# Learning a thioredoxin-like surface through a designed minibinder

The target is a thioredoxin-like fold domain-containing protein from Candidatus Hakubella thermalkaliphila; the sequence shown may be one domain of it. The site combines a helical stretch, Val39 and Leu42 to His48, with loop residues Gln8, Arg10, Val36 to Met38 and Asp49 to Ser52. It offers a greasy surface (Val36, Val39, Leu42, Ile46, Met51) edged by charges: Arg10 and Arg37 are basic, Glu44 and Asp49 acidic.

Nothing here was measured at the bench: the structures and the effects on binding all come from computed predictions.

Target sequence: MVVKVFWQERCPNCPQAKALGERLEEEGLQVEYWDVRMVSGLTEAILHDVMSTPSVVLVDENEQELAAWRSTTPSYHEVRKLLVD

The binder is a 69-residue helical minibinder. In the starting model its helices 2 and 3 meet the target, while helix 1 has no steady contact with it.

Starting binder sequence: FEEFARRFGRAFAEDVEKVPVEQDLPLARRHLQGAKRYLLRNEGVASREMIETLARIALTLAEEKRARQ

This is the structural model for those sequences.
């Protein structure tokens, strides 16, 4: 299970998404940060249908989407709730 | 795919000249989303490698425009 954080420069709400990612890493979760200005990050975003930042996508071990928060940052509680299941 | 990638690049290059630098990434995402949909419908697959190739084209063209300022 991986949490993908999509971010970019000139993004006033992206620091919140990065802070969420850092909190989840502290809890032992695998978190990836994707800069959509880079080829790798843009590629990842398109594969997950992410059209805006910030966005957070939760995937399983097969890269299948379990949840997504597009154009927003979920609360820590919202993410943790899905992980308990 | 090579022919499609060339058409993608020409279309994006034309459109990127019409927008400010700050709008190049939103434009690229729209063109890439459209390309992904086309590949899925017409070739049955839009692989990571195909999308990466197109993303590289779009970002290169956007950077070349910015360099011409």

## 1. G9R + A11S

The first candidate changes two helix 1 positions of the starting design. If the binder is given G9R + A11S, it will likely bind the target no differently, so the starting design remains the current lead. Neither the original Gly9 and Ala11 nor the new Arg9 and Ser11 steadily touches the target, which fits the flat prediction.

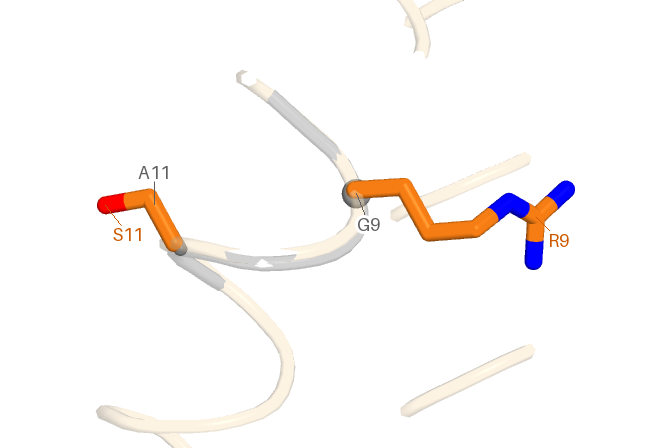
Close-up of G9R and A11S, with old side chains in gray, new ones in orange and target residues in blue; no target residue is close enough to be drawn. Only one of the repeated predictions is pictured each time, with dashes for its possible hydrogen bonds; the description keeps to bonds found in a majority of the models.

## 2. E14R + R29M

This candidate joins a helix 1 mutation, E14R, to R29M in helix 2. What happens to predicted binding with E14R + R29M is that it goes up, and both mutations carry forward in a new current lead. Position 14 touches nothing on the target before or after. Arg29 lies against Leu42, Ile46 and Met51 and hydrogen-bonds to the backbone of Met51; Met29 gives up that bond, keeps the three contacts and adds Val36. A plausible reason is that an uncharged, nonpolar side chain suits this greasy patch better, though the two mutations are not separated.

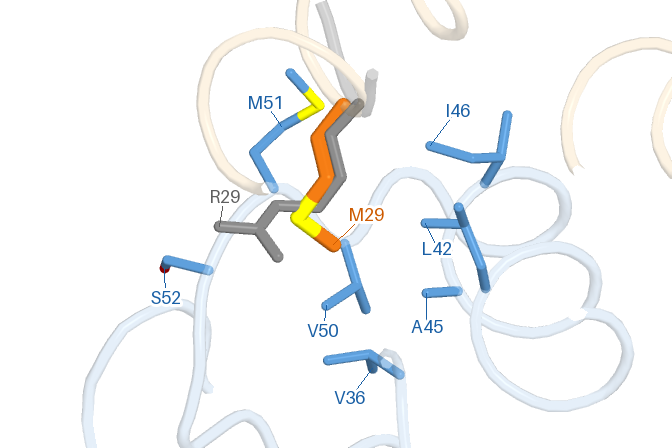
Close-up of R29M with target residues Val36, Leu42, Ala45, Ile46, Val50, Met51 and Ser52.

## 3. L25Y + L32F + R56K

Two helix 2 leucines become aromatic here, and Arg56 in helix 3 becomes lysine. Variant L25Y + L32F + R56K is predicted to be affinity-lowering, so the current lead stays. Tyr25 loses the target's Arg37 but reaches Met51 and Ser52 and hydrogen-bonds to the backbone of Val50. Phe32 keeps Ile46 and loses Leu42, while Met29 lets go of Val36 and Leu42. Lys56 still touches Val39, as Arg56 does. The larger rings may disturb the packing around Leu42, but the trial cannot say which mutation matters most.

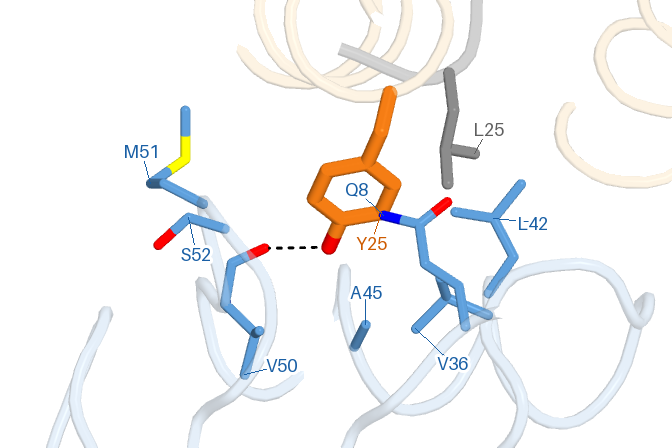
Close-up of L25Y with target residues Gln8, Val36, Leu42, Ala45, Val50, Met51 and Ser52.

## 4. L25T + M29Q + L59I

Three nonpolar contact residues change together: Leu25 and Met29 in helix 2, and Leu59 in helix 3. If L25T + M29Q + L59I is made, binding to the target is likely to be far poorer, and the current lead is kept. Before the change, these side chains together cover Val36, Arg37, Met38, Val39, Leu42, Ile46 and Met51. Afterward the model cannot place the binder reliably, so there are no new contacts to interpret. Putting polar threonine and glutamine against a greasy surface is a likely contributor.

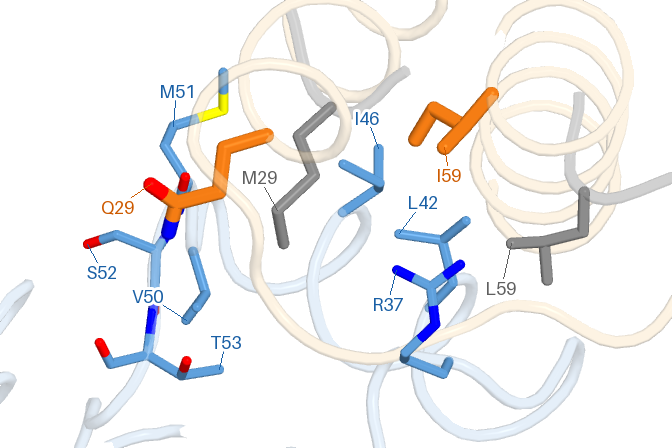
Close-up of M29Q and L59I, with the variant laid onto the earlier design's pose and target residues Arg37, Leu42, Ile46, Val50, Met51, Ser52 and Thr53.

## 5. L25Y + L32F + L59A

The aromatic pair returns, this time with Leu59 cut back to alanine. With L25Y + L32F + L59A, this binder is predicted to grip the target worse, and the current lead does not change. Tyr25 and Phe32 make the same contacts as in the third candidate, including the loss of Leu42 by Phe32. Leu59 touches Arg37, Met38, Val39 and Leu42, whereas Ala59 reaches only Val39. The smaller side chain probably leaves part of the surface uncovered, though its share of the drop is unknown.

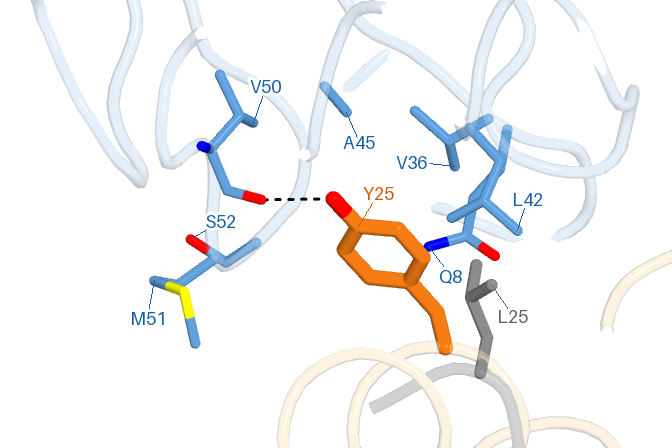
Close-up of L25Y with target residues Gln8, Val36, Leu42, Ala45, Val50, Met51 and Ser52.

## 6. V16L + V45T

This candidate alters Val16 in helix 1 and Val45 in a loop. If the binder is given V16L + V45T, it will likely bind the target no differently, and the current lead stands. Neither position has a steady target contact in either version. Met29 loses its touch on Val36 in the new model, which suggests that this one contact is not decisive.

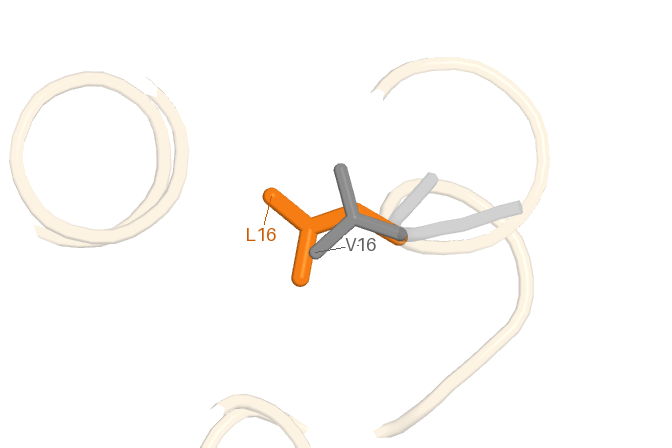
Close-up of V16L; no target residue is close enough to be drawn.

## 7. D24E + L32F

Here one helix 2 acid replaces another at position 24, and Leu32 again becomes phenylalanine. What happens to predicted binding with D24E + L32F is that it goes down, leaving the current lead in place. Glu24 keeps the salt bridge that Asp24 makes with the target's Arg37. Phe32 again holds Ile46 but not Leu42, and Met29 again loses Val36 and Leu42. With the charge pairing intact, the bulkier ring at 32 is the likelier cause, but L32F is not tested alone.

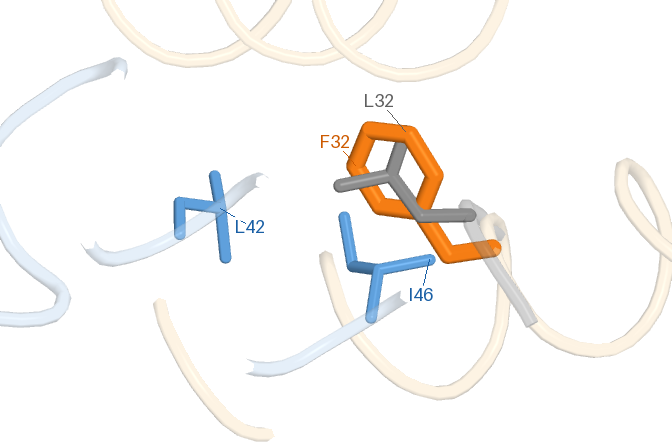
Close-up of L32F with target residues Leu42 and Ile46.

## 8. L32S + Q33K + E52T

Position 32 now receives a small polar residue, alongside Q33K in helix 2 and E52T in helix 3. Variant L32S + Q33K + E52T is predicted to be affinity-lowering, so it is set aside. Ser32 retains Ile46 but loses Leu42. Lys33 still rests on Met51, as Gln33 does, and residue 52 only grazes Val39 and Thr43 in both versions. Serine's smaller, more polar side chain probably covers the greasy surface less well than leucine.

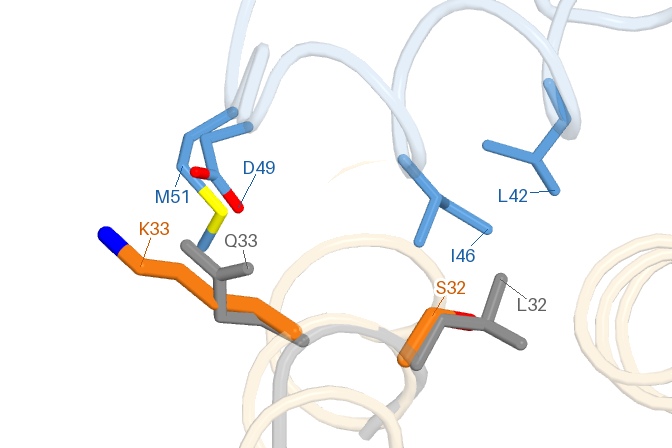
Close-up of L32S and Q33K with target residues Leu42, Ile46, Asp49 and Met51.

## 9. L25I + M29W + A46G

This candidate reshapes two helix 2 contacts and trims a loop residue. If L25I + M29W + A46G is made, binding to the target is likely to be poorer, and the current lead holds. Ile25 keeps Arg37 but loses Val36 and Leu42. Trp29 holds Val36 and Met51 and reaches Ser52 and Thr53, but no longer touches Leu42 or Ile46. Position 46 barely meets Leu47 either way. Tryptophan may simply be too large for the place methionine fills.

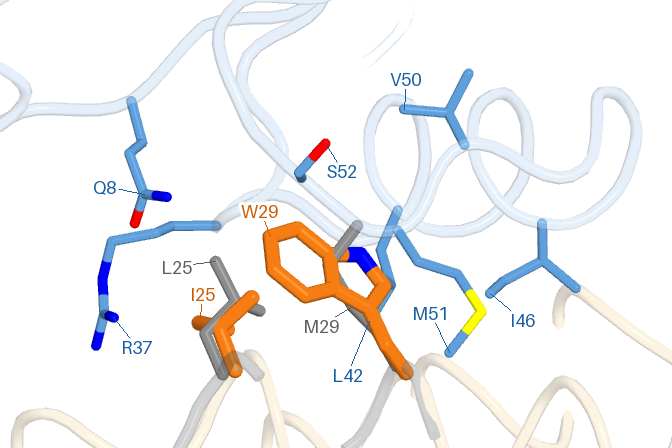
Close-up of L25I and M29W with target residues Gln8, Arg37, Leu42, Ile46, Val50, Met51 and Ser52.

## 10. Q33K + A55N

One mutation falls in helix 2 and one in helix 3. With Q33K + A55N, this binder is predicted to grip the target far worse, and the current lead remains. Gln33 sits on Met51 and Ala55 on Leu42 beforehand; afterward the modelled pose is too uncertain to read. Lys33 kept its Met51 contact in the eighth candidate, so suspicion leans toward the larger, polar Asn55 facing Leu42, without proof.

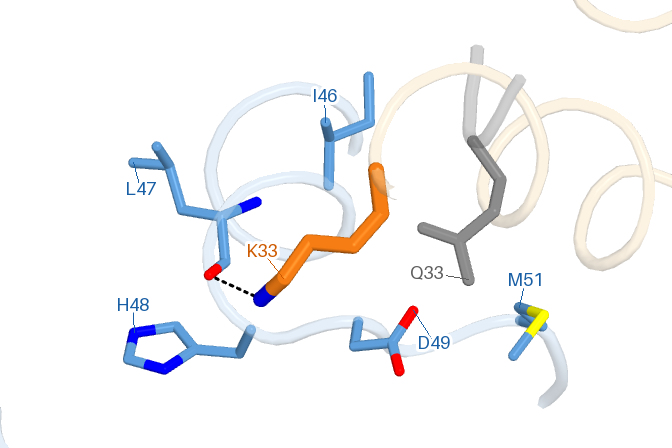
Close-up of Q33K with target residues Ile46, Leu47, His48, Asp49 and Met51.

## 11. D24I + E63F

Two acidic residues, Asp24 in helix 2 and Glu63 in helix 3, become nonpolar. If the binder is given D24I + E63F, it will likely bind the target no differently, and the current lead is unchanged. Both acids form salt bridges with the target's Arg37, and neither replacement has a steady target contact. The model therefore implies that these charge pairs add little, perhaps because they sit at the edge of the site.

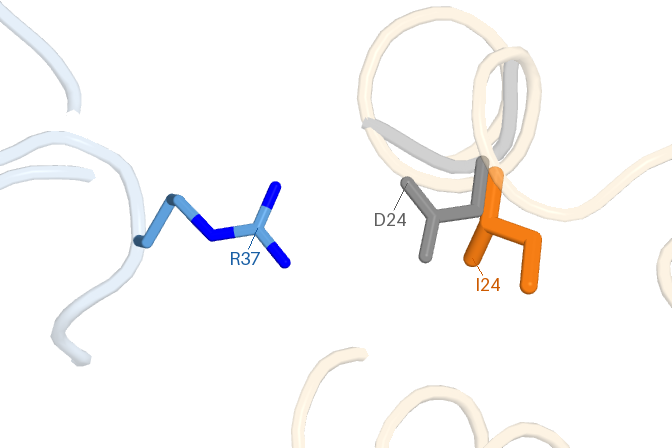
Close-up of D24I with target residue Arg37.

## 12. K36M + A55L

This candidate replaces Lys36 in helix 2 and enlarges Ala55 in helix 3. What happens to predicted binding with K36M + A55L is that it goes down by a large margin, so neither mutation is kept. Lys36 pairs with Asp49, hydrogen-bonds to the backbone of Ile46 and Leu47, and lies against Ile46. Met36 touches Ile46 and Leu47 but cannot replace the charge. Leu55 gains Val39 and Ile46 beside Leu42, so added contact does not rescue the design. Losing the lysine's polar bonds is a reasonable explanation, but crowding at 55 could also contribute.

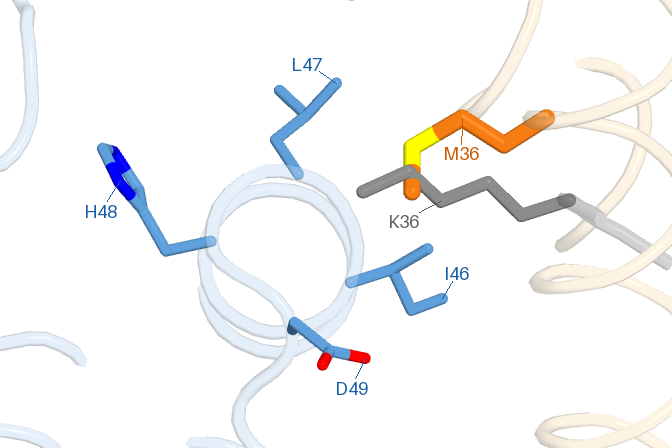
Close-up of K36M with target residues Ile46, Leu47, His48 and Asp49.

## 13. G9R + A11S + E43R

The helix 1 pair from the first candidate reappears with E43R, at the end of helix 2. Variant G9R + A11S + E43R is predicted to be affinity-enhancing, and all three mutations join the current lead. None of the three positions steadily touches the target before or after, so the contacts do not explain the gain. The pair looked neutral on the starting design, which draws attention to E43R, but the background has changed since then and the credit stays unassigned.

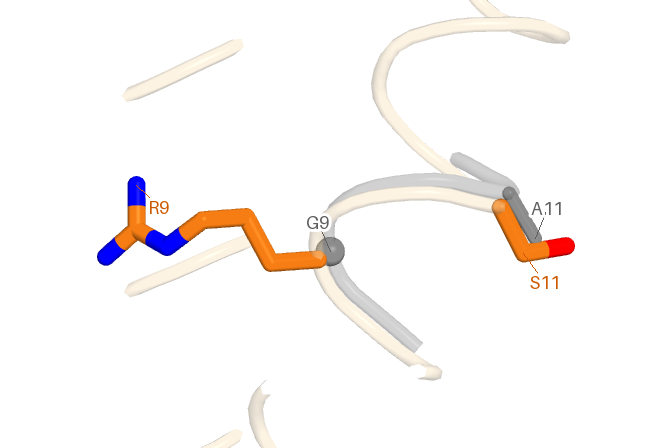
Close-up of G9R and A11S; no target residue is close enough to be drawn.

## 14. L25F + E52D

Position 25 now takes phenylalanine, and Glu52 in helix 3 is shortened to aspartate. If L25F + E52D is made, binding to the target is likely to be poorer, so the current lead is retained. Phe25 keeps Arg37 and Leu42 and adds Val36, while Asp52 gains a hydrogen bond to Thr43. Met29 loses Val36. On paper the contacts look at least as good, so they do not account for the predicted drop.

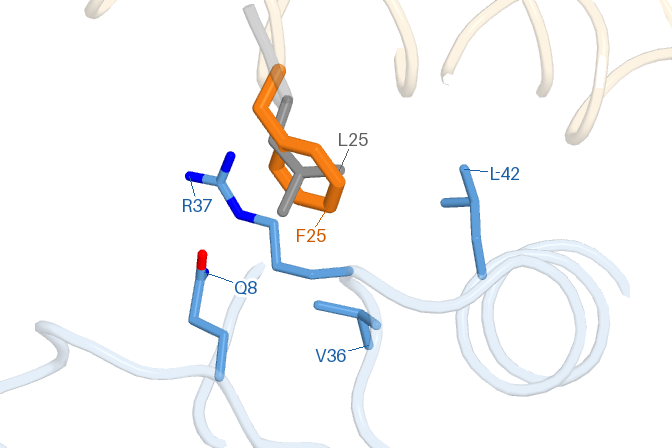
Close-up of L25F with target residues Gln8, Val36, Arg37 and Leu42.

## 15. R10K + Q33M + A67R

Only the middle mutation here, Q33M, lies at the interface. With R10K + Q33M + A67R, this binder is predicted to grip the target about the same, and the current lead stays as it is. Met33 keeps Met51 and adds Ile46 and Asp49, while positions 10 and 67 have no steady target contact. The extra contacts bring no visible benefit, perhaps because position 33 lies toward the rim, where a nonpolar side chain gains little.

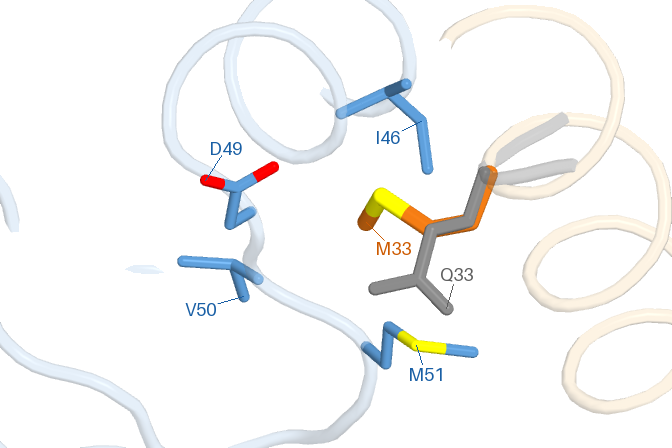
Close-up of Q33M with target residues Ile46, Asp49, Val50 and Met51.

## 16. L25I + L59F

Two leucines, one on each contact helix, change shape together. If the binder is given L25I + L59F, it will likely bind the target worse, and the current lead is kept. Ile25 holds Arg37 but drops Leu42, as it did beside M29W. Phe59 keeps only Val39, where Leu59 also touches Met38 and Leu42. The rigid ring probably fits this spot less well than leucine, though the two effects cannot be divided.

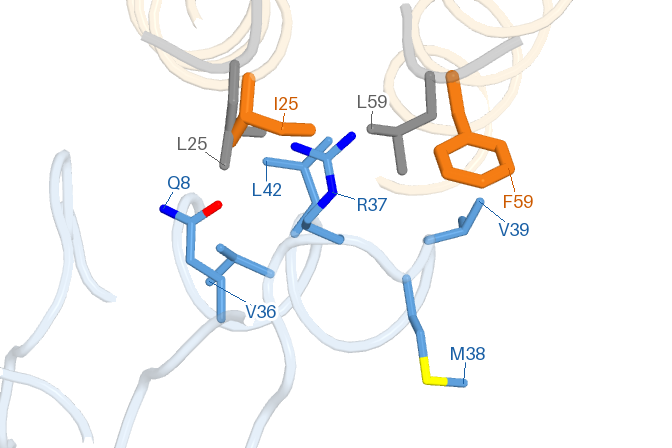
Close-up of L25I and L59F with target residues Gln8, Val36, Arg37, Met38, Val39 and Leu42.

## 17. V19I + D24A

This candidate pairs a loop mutation, V19I, with removal of the acid at position 24. What happens to predicted binding with V19I + D24A is that it goes up, and both mutations enter the lead. Position 19 has no steady target contact in either version. Ala24 gives up the salt bridge to Arg37, and Leu59 now touches that arginine. Leu25 loses Arg37, and Met29 loses Val36 and Ile46. The contact changes are mixed and do not clearly explain the gain.

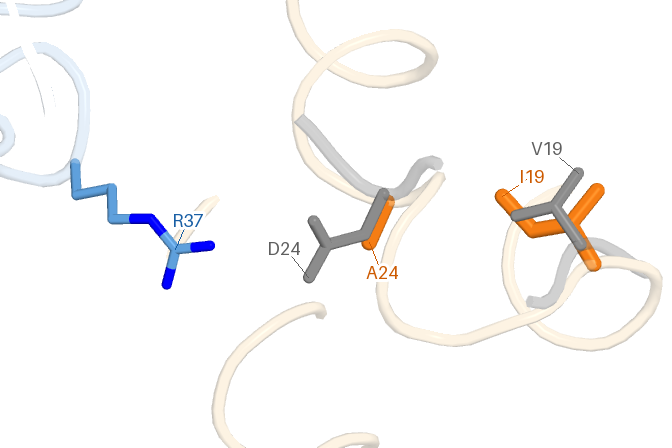
Close-up of V19I and D24A with target residue Arg37.

## The overall best

The seventeenth candidate is the overall best, and is predicted to bind far better than the starting design. It differs by G9R, A11S, E14R, V19I, D24A, R29M and E43R, and its interface is modelled with confidence.

Final binder sequence: FEEFARRFRRSFARDVEKIPVEQALPLAMRHLQGAKRYLLRNRGVASREMIETLARIALTLAEEKRARQ

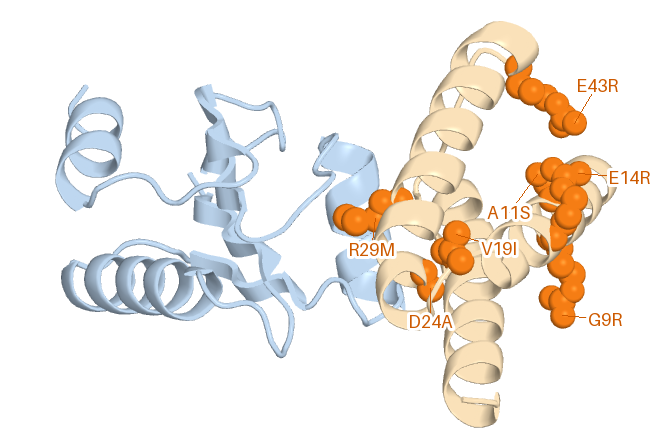
The whole final complex, with the target in pale blue, the binder in pale orange and the side chains that differ from the start as orange spheres.

## What this target wants from a binder

The predictions favor a nonpolar core on helices 2 and 3, centered on the target's Leu42. Leucine is the preferred choice at binder positions 25, 32 and 59: every replacement tried there sits in a candidate that scores worse, whether polar, aromatic, smaller or merely branched differently. Each came with other mutations, so the individual costs remain uncertain. Position 29 favors methionine over arginine, with glutamine and tryptophan both appearing in weaker candidates.

Around this core, the predictions favor keeping Lys36, which answers Asp49 and the nearby backbone, and a small Ala55 against Leu42. Position 33 seems to tolerate methionine as well as glutamine, while lysine appears only in losing combinations. Arg48, beside Glu44 and Leu47, and Ile51, against Thr43, Ile46 and Leu47, persist in the final model but are never varied, so their importance is inferred from contacts alone.

The acid at position 24 looks dispensable, despite its salt bridge with Arg37. Gains also arrive with mutations away from the interface, for reasons the contacts do not show. What the predictions advise against is placing polar or oversized side chains in the greasy core, removing the lysine at 36, or assuming that more contacts mean tighter binding.